# Fitting a nanobody to a charged loop and its neighbouring helices

This site on the phosphatase-like domain of a beta-lactamase hydrolase-like protein posed a mixed chemical problem. Arginines and small polar residues lay beside helices bearing aliphatic side chains, so a binder had to replace the water around polar groups while also covering nonpolar surface. All structures and binding effects described here were computed from modelled interfaces, not measured.

Target: MDIRKIDDSISVAPQIAIEDVAEIARLGFRTLVANRPDQEESGQPAMADIEAAAKEQGLDWVYMPVESGNITDQDVERFAPMIRDAEKPVLAFCRSGTRCTVLWALSSARDHQPEEILSRARNAGYDITGLIPRLMQQAGKR

Starting nanobody: QVQLQESGGGLVQAGGSLRLSCAASGNTSSIYVMGWYRQAPGKEREFVAAINNRGSTTYADSVKGRFTISRDNAKNTVYLQMNSLKPEDTAVYYCASNYGEYWGQGTQVTVSS

Predicted starting complex, target first:
């Protein structure tokens, strides 16, 4: 299991196994977010099974899938209040953690400068420098 | 699923030029950004350049003015034109889609002094 901390409120990860959920709870996470569609890849754990494991451990579960590369403004508008209102800390996962990181970055653009956003993502292992044009557009909507 | 295949790497003398290509296949309609990263021996992978589906480009400071990223949408291919190459540009160059969601296998670029 490969947990990558963005800040005190949120960490991201690649696809988790059902067996990982107990350790996620022991690490103190309160909310588990899936940003990956069910059945995206052969051999992927069913989201229903991960959900059941999360609820057994007392974690809040959020299923908010986005498609790779097609993270819309509407997706960002849904993600921002969900993360704001969620019990912290949050663990969000997708295939590689990249979608989760992009969602977080775009939802943070109104509150933080692009340099800070890129630095936090890079410290978590995600170089999203190519997102700068879109981060600037999101910041302009303040 | 997306597959990415790099080509065009090789050995070149300092001051020379190379053009890298990255051909995408599979679910190419899901690709909104294509980019290049590089990793030199013993160093962390670093961003080089990216181009989005509207043609907007982003470059690392170390390559601005020397490298140009471009795309041919009909061929689902992105190119990296590398001019004025320096020994410090020596690395494995990786194509990546959507900020690193999918990666190619890499192509070696070696710049001799």
């Amino acid at each position: 299991m490969d947990i990558r901390k963005i800040d005190d409120s949120i960490s991201v990860a690649p696809q988790i196994a059902i067996e990982d959920v107990a350790e996620i709870a022991r690490l103190g996470f309160r909310t588990l977010v899936a940003n990956r569609p069910d059945q995206e890849e052969s051999g992927q754990p069913a989201m229903a099974d991960i959900e059941a494991a999360a609820k057994e451990q007392g974690l809040d579960w959020v299923y908010m899938p986005v498609e790779s590369g097609n993270i819309t403004d509407q997706d960002v508008e849904r993600f921002a209040p969900m993360i704001r209102d969620a019990e912290k800390p949050v663990l969000a996962f997708c295939r590689s953690g990249t979608r989760c990181t992009v969602l977080w970055a775009l939802s943070s653009a109104r509150d933080h400068q692009p340099e800070e956003i890129l630095s936090r993502a890079r410290n978590a292992g995600y170089d999203i420098t190519g997102l700068i044009p879109r981060l600037m557009q999101q910041a302009g909507k303040r | 699923q997306v597959q990415l295949q790099e080509s065009g790497g090789g050995l070149v003398q300092a001051g020379g030029s190379l053009r890298l290509s990255c051909a995408a296949s599979g679910n190419t309609s899901s690709i909104y950004v294509m980019g290049w990263y590089r990793q030199a021996p013993g160093k962390e992978r670093e961003f080089v350049a990216a181009i989005n589906n509207r043609g907007s480009t982003t470059y690392a400071d170390s390559v601005k003015g020397r490298f140009t990223i471009s795309r041919d949408n009909a061929k689902n291919t992105v190119y990296l034109q590398m001019n004025s190459l320096k020994p410090e540009d020596t690395a494995v160059y990786y194509c990546a889609s959507n900020y690193g969601e999918y990666w190619g296998q890499g192509t070696q670029v070696t710049v001799s002094s």

Numbering is sequential along each chain rather than by an antibody scheme.

## 1. Glu101 to Asp

The Asp101 variant looked like a much better binder than the starting design in the predictions, and became the current lead. In CDR3, glutamate had formed a salt bridge with the target's Arg99 and a backbone hydrogen bond to Arg95. Aspartate kept both, adding a salt bridge to Arg95, hydrogen bonds to Ser68 and Ser96, and packing against Thr98. The shorter side chain apparently centred its charge better among these donors.

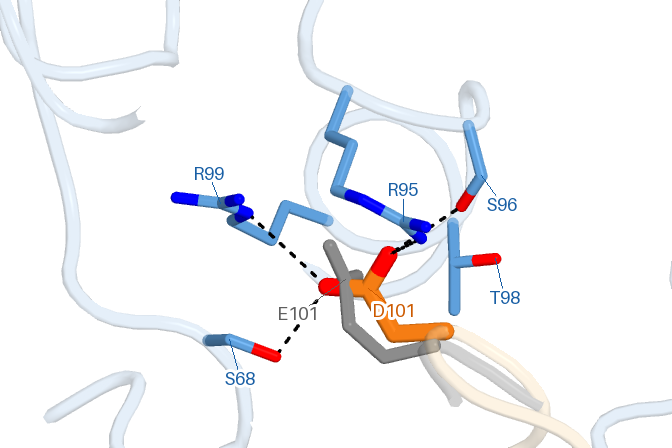
Glu101 (gray) to Asp (orange), with target residues Ser68, Arg95, Ser96, Thr98 and Arg99 in blue. Here and below, any dashes link polar atoms that lie close in one sampled model; some don't hold up in repeat predictions, and the text doesn't count them.

## 2. Thr58 to Ile

After Thr58 to Ile, the nanobody was predicted to bind more loosely. This CDR2 threonine had grazed the target's Thr129, Gly130 and Pro133, whereas isoleucine rested against Ile132. That plausible hydrophobic contact did not explain the decline.

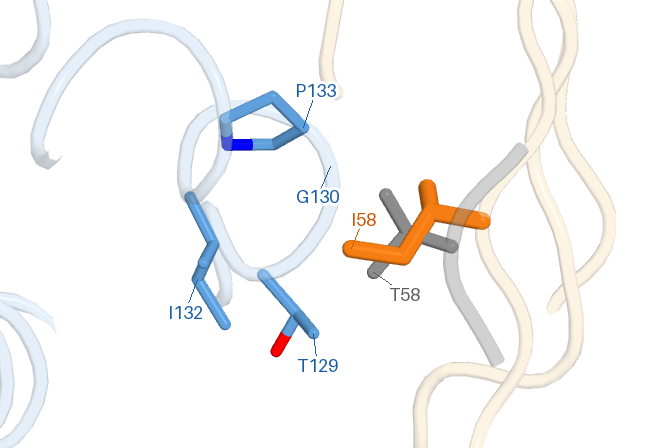
Thr58 to Ile, beside target Thr129, Gly130, Ile132 and Pro133.

## 3. Asp101 to Ser

Changing Asp101 to Ser sharply reduced predicted affinity. No reliable binding arrangement emerged. Serine can hydrogen-bond but carries no charge, so it presumably could not replace the salt bridges to the target's Arg95 and Arg99.

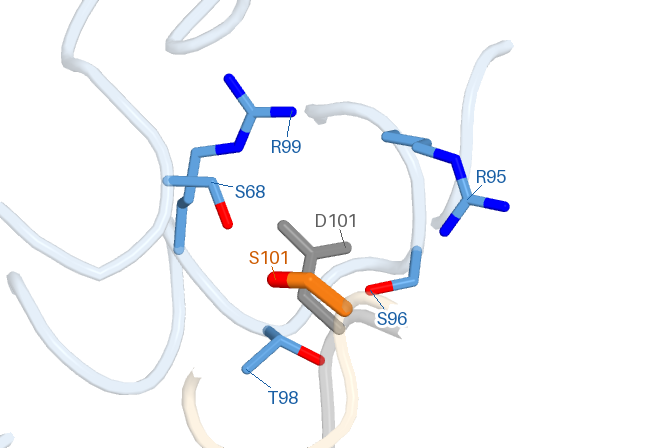
Asp101 to Ser, overlaid on the earlier pose near target Ser68, Arg95 and Arg99.

## 4. Asn98 to Lys

The modelling suggested that Asn98 to Lys severely hindered recognition. The CDR3 asparagine had hydrogen-bonded to the side chain and backbone of the target's Ser68 and lain against Gly69. The lysine variant could not be placed with confidence; its longer side chain may have overshot these close partners.

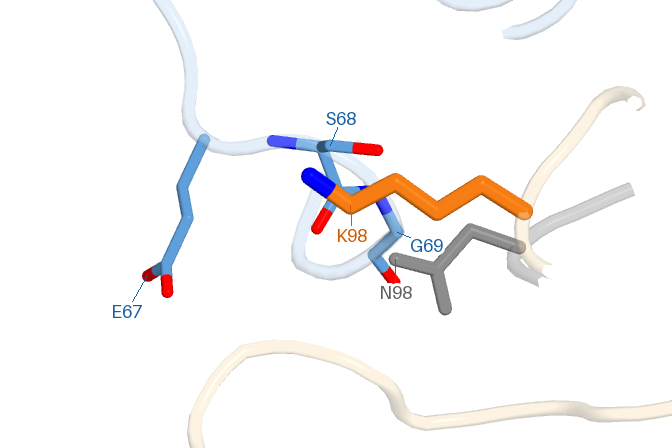
Asn98 to Lys, overlaid on the earlier pose near target Glu67, Ser68 and Gly69.

## 5. Ser30 to Phe and Tyr99 to Ser

The Phe30/Ser99 variant was modelled as a far worse binder than the current lead, with no dependable pose. Ser30 in CDR1 had only brushed the target, while Tyr99 in CDR3 had covered its Val102, Gly130 and Leu131. Losing that ring was a plausible cause, but added bulk at position 30 could have contributed.

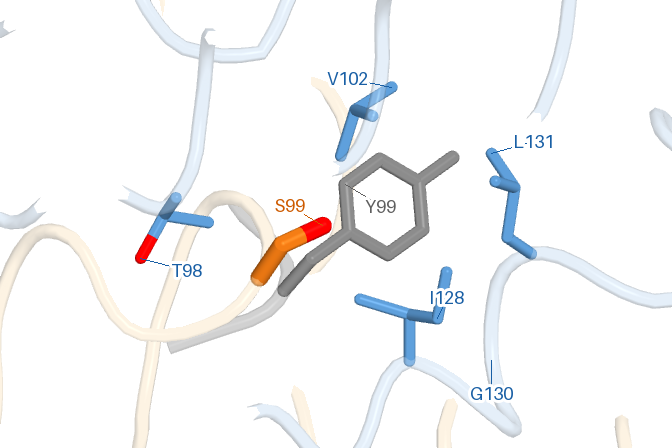
Tyr99 to Ser, overlaid on the earlier pose near target Val102, Gly130 and Leu131.

## 6. Tyr99 to Trp and Gly100 to Ala

With Tyr99 changed to Trp and Gly100 to Ala, binding was expected to be much weaker. The pose became uncertain. Both edits enlarged CDR3, one at the tyrosine's nonpolar patch and the other where glycine had skimmed the target's Ser96 and Thr98. Their effects could not be separated here.

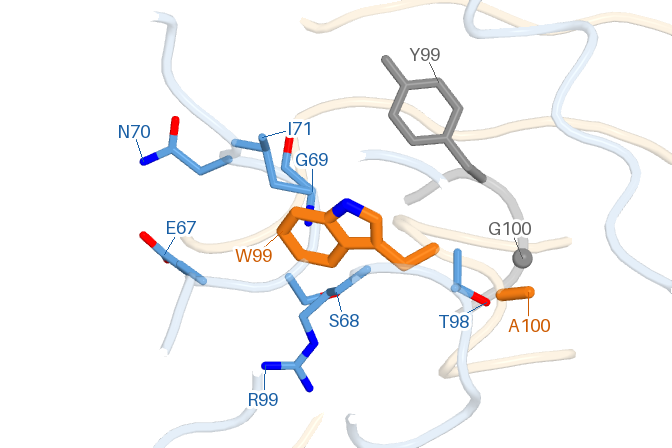
Tyr99 to Trp and Gly100 to Ala, overlaid on the earlier pose near target Ser68, Gly69, Thr98 and Arg99.

## 7. Tyr32 to Leu

Replacing Tyr32 with Leu lowered predicted affinity. The CDR1 tyrosine had lain across the target's Glu67, Gly69 and Asn70, hydrogen-bonding to the last. Leucine reached only Gly69, although the binder's Ser30 gained a backbone hydrogen bond there. A purely nonpolar side chain may have suited this polar loop poorly.

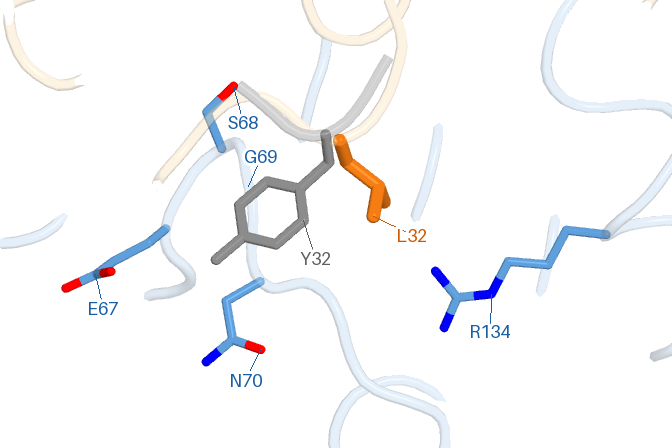
Tyr32 to Leu, beside target Glu67, Gly69 and Asn70.

## 8. Asn98 to Gln

The model indicated that Asn98 to Gln greatly impaired recognition. Glutamine still lay against the target's Ser68 and Gly69 but lost the hydrogen bonds to Ser68, and the binder's Tyr32 let go of Asn70. With the amide unchanged, the extra methylene probably put it out of register.

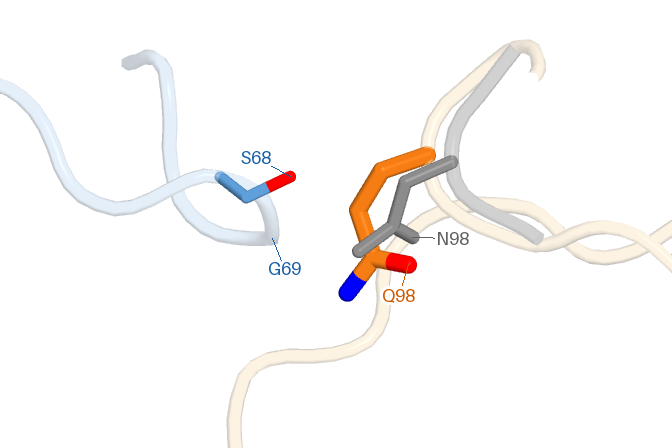
Asn98 to Gln, beside target Ser68 and Gly69.

## 9. Tyr32 to Lys

The Lys32 variant came out as a better predicted binder and took over as the current lead. Like leucine, lysine touched only the target's Gly69, and the binder's Asn98 lost its contacts with Gly69 and the Ser68 backbone. The contacts therefore did not explain the gain. Easier solvation or distant attraction to the target's Glu67 might have helped, though no salt bridge appeared.

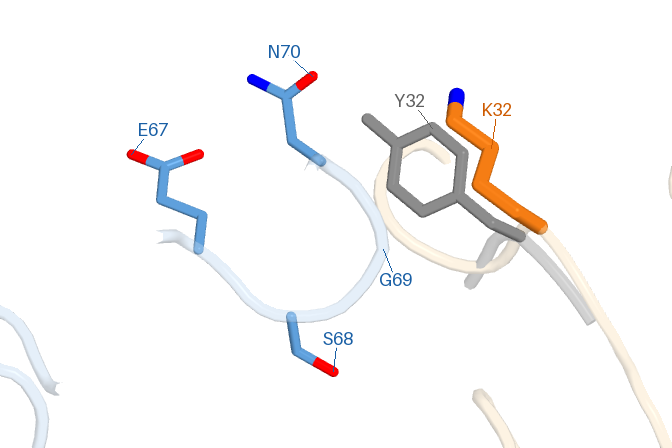
Tyr32 to Lys, beside target Glu67, Gly69 and Asn70.

## 10. Ser30 to Arg and Asn98 to Gln

After Ser30 to Arg and Asn98 to Gln, the modelled binding was far looser. Arginine reached the target's Thr72, but glutamine gave up the Ser68 hydrogen bond for glancing contacts. Framework Phe47 also lost a backbone hydrogen bond to the target's Asp127. Given step 8, glutamine was the likelier cause.

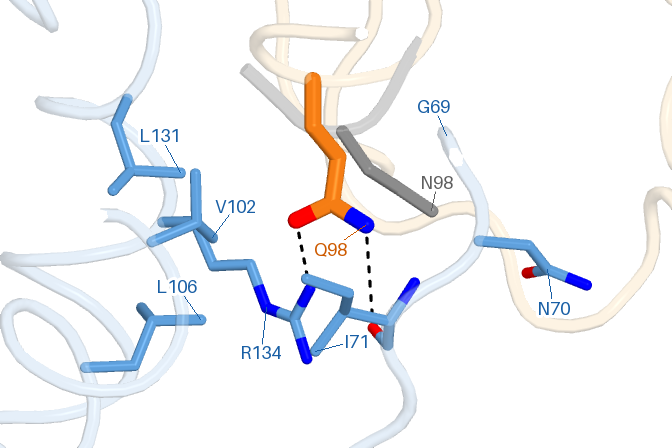
Asn98 to Gln, with the old binder overlaid on the new pose near target Gly69, Asn70, Ile71 and Arg134.

## 11. Tyr99 to Leu

The Tyr99 to Leu substitution weakened computed affinity. Leucine kept the target's Gly130 and Leu131 but fell short of Val102. Despite some new contacts nearby, the binder's Asp101 lost its salt bridge to Arg95. The ring may have both filled the patch and positioned the loop.

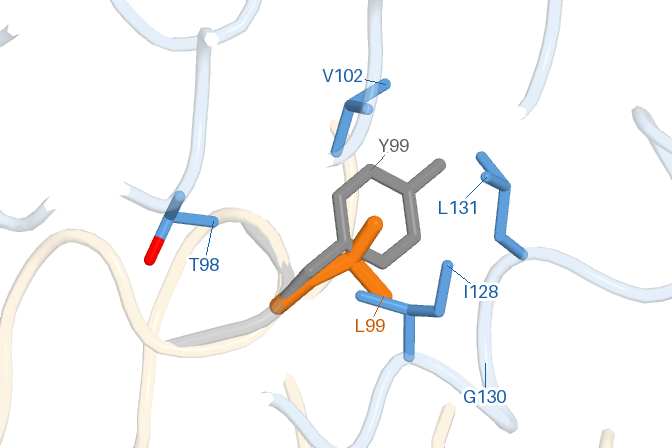
Tyr99 to Leu, beside target Val102, Gly130 and Leu131.

## 12. Ser56 to Val and Gly100 to Thr

The predictions suggested that Ser56 to Val with Gly100 to Thr enhanced recognition, and this pair joined Asp101 and Lys32 in the current lead. In CDR2, valine turned a faint contact with the target's Pro133 into nonpolar packing. Threonine hydrogen-bonded to the target's Thr98 through both backbone and side chain, while the binder's Phe47 lost its backbone bond to Asp127. Either edit could have supplied the gain.

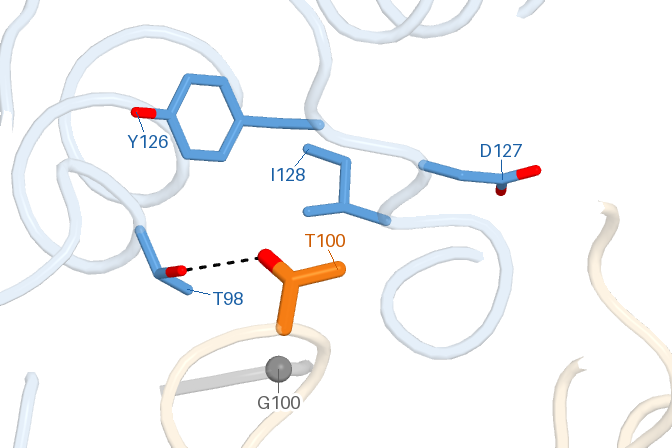
Gly100 to Thr, beside target Thr98, Tyr126, Asp127 and Ile128.

## 13. Asp101 to Phe

The Phe101 variant looked, by prediction, like a much poorer binder than the current lead. It found no credible pose. A bulky, uncharged ring could supply neither the salt bridges to the target's arginines nor the hydrogen bonds to its serines, consistent with step 3.

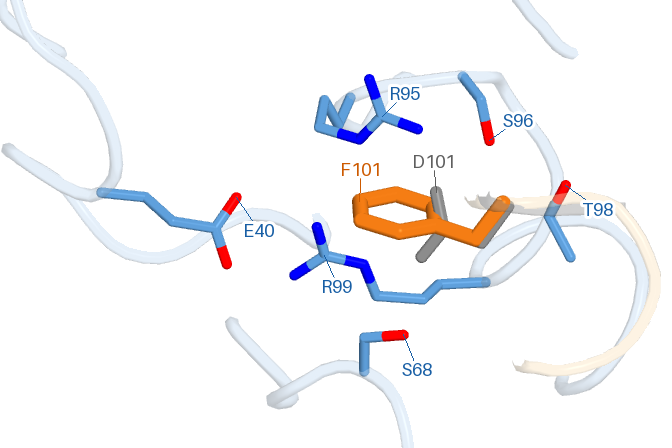
Asp101 to Phe, overlaid on the earlier pose near target Ser68, Arg95, Ser96 and Arg99.

## 14. Tyr99 to Trp

After Tyr99 to Trp alone, the nanobody was expected to bind less tightly. Tryptophan retained the target's Val102, Gly130 and Leu131 and exchanged Ile128 for Thr98, while the binder's Phe47 regained its bond to Asp127. The contacts gave no clear reason for the loss, though the result with leucine also pointed to a preference for tyrosine's shape.

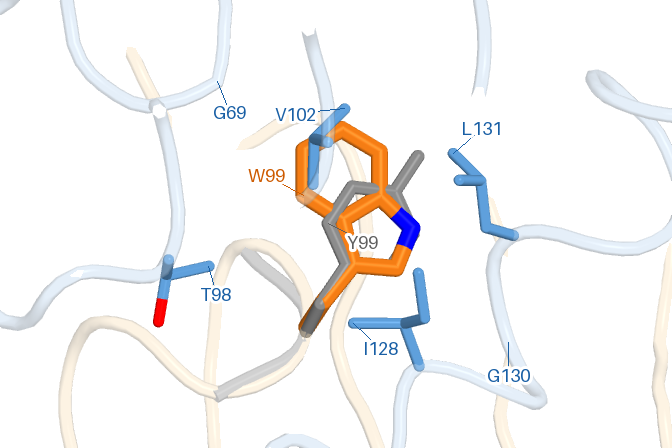
Tyr99 to Trp, beside target Thr98, Val102, Ile128, Gly130 and Leu131.

## 15. Ser30 to Gly and Thr100 to Asn

Together, Ser30 to Gly and Thr100 to Asn cut predicted affinity steeply. Position 30 stayed at the fringe of the interface, while asparagine traded the hydrogen bonds to the target's Thr98 for one to the Asp127 backbone. That exchange may have been costly, but so might a more flexible CDR1.

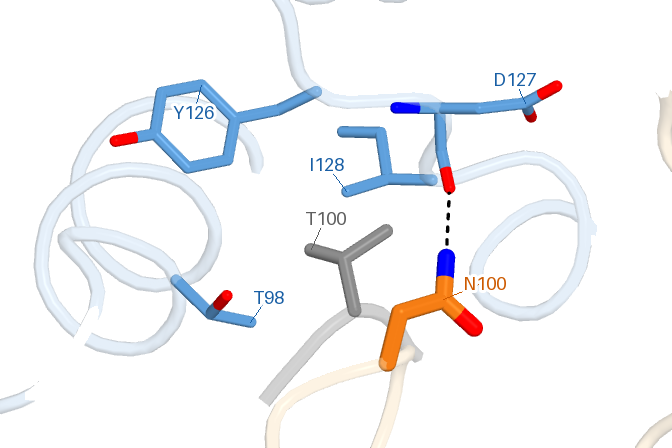
Thr100 to Asn, beside target Thr98, Tyr126, Asp127 and Ile128.

## 16. Val56 to Tyr and Thr58 to Tyr

The model suggested that changing both Val56 and Thr58 to Tyr strongly hindered recognition. It left the complex without a trustworthy pose. Valine had sat against the target's Pro133, and threonine had lightly met Thr129, Ile132 and Pro133. The paired rings may have crowded this helix.

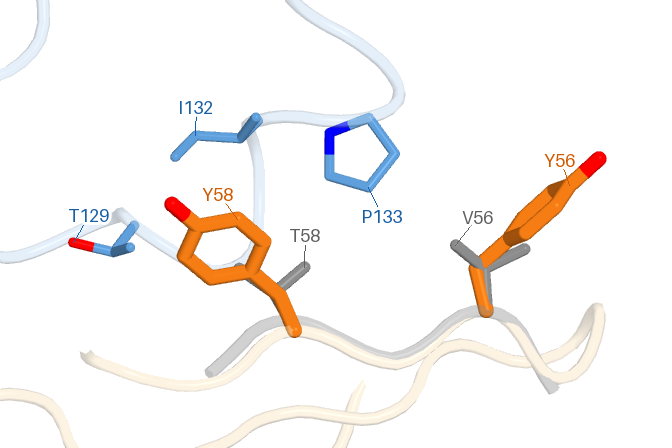
Val56 and Thr58 to Tyr, overlaid on the earlier pose near target Thr129, Ile132 and Pro133.

## 17. Asn98 to Tyr and Tyr99 to Leu

The Tyr98/Leu99 variant was predicted to be a far weaker binder than the current lead. The pose shifted: tyrosine abandoned the target's Ser68 for Gly69, Asn70, Ile71 and Arg134, and leucine kept only Val102 and Ile128. CDR1 gained contacts, but framework Tyr37 left the target's Asp127 and Thr100 lost its backbone bond to Thr98. The new contacts apparently could not replace the old ones.

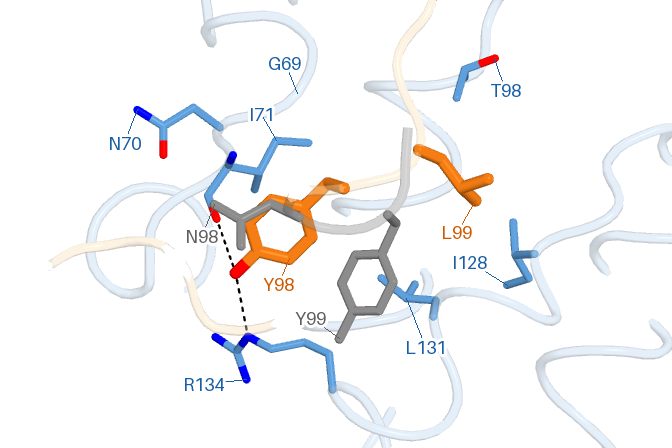
Asn98 to Tyr and Tyr99 to Leu, with the old binder overlaid on the new pose near target Gly69, Ile71, Ile128 and Arg134.

## What this target wants from a binder

The best design came from step 12 and carried Tyr32 to Lys, Ser56 to Val, Gly100 to Thr and Glu101 to Asp. Its interface was confidently modelled, and it was predicted to bind far better than the start.

Final nanobody: QVQLQESGGGLVQAGGSLRLSCAASGNTSSIKVMGWYRQAPGKEREFVAAINNRGVTTYADSVKGRFTISRDNAKNTVYLQMNSLKPEDTAVYYCASNYTDYWGQGTQVTVSS

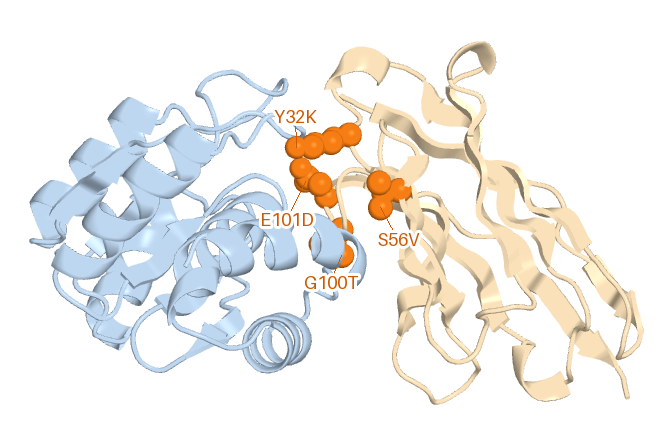
The final complex, with the target pale blue, the binder pale orange and side chains differing from the start as orange spheres.

The predictions favoured an interface carried by CDR3. Binder position 101 called for a short acidic side chain among the target's Arg95, Arg99, Ser68 and Ser96. Position 98 suited asparagine's short amide beside Ser68, and position 99 suited tyrosine over Val102, Ile128, Gly130 and Leu131. Thr100 against the target's Thr98 and Val56 against Pro133 were favoured as a pair. Lysine was preferred at position 32, for uncertain reasons. The unedited framework residues Tyr37 and Phe47 supported the interface along the target's Asp127, Thr129 and Gly130.

The predictions argued against removing the charge at binder position 101, lengthening 98, replacing the tyrosine at 99, putting leucine at 32 or isoleucine at 58, and placing large rings together at 56 and 58. Well-placed polar groups and side chains of matching size appeared to matter more than simply adding contact.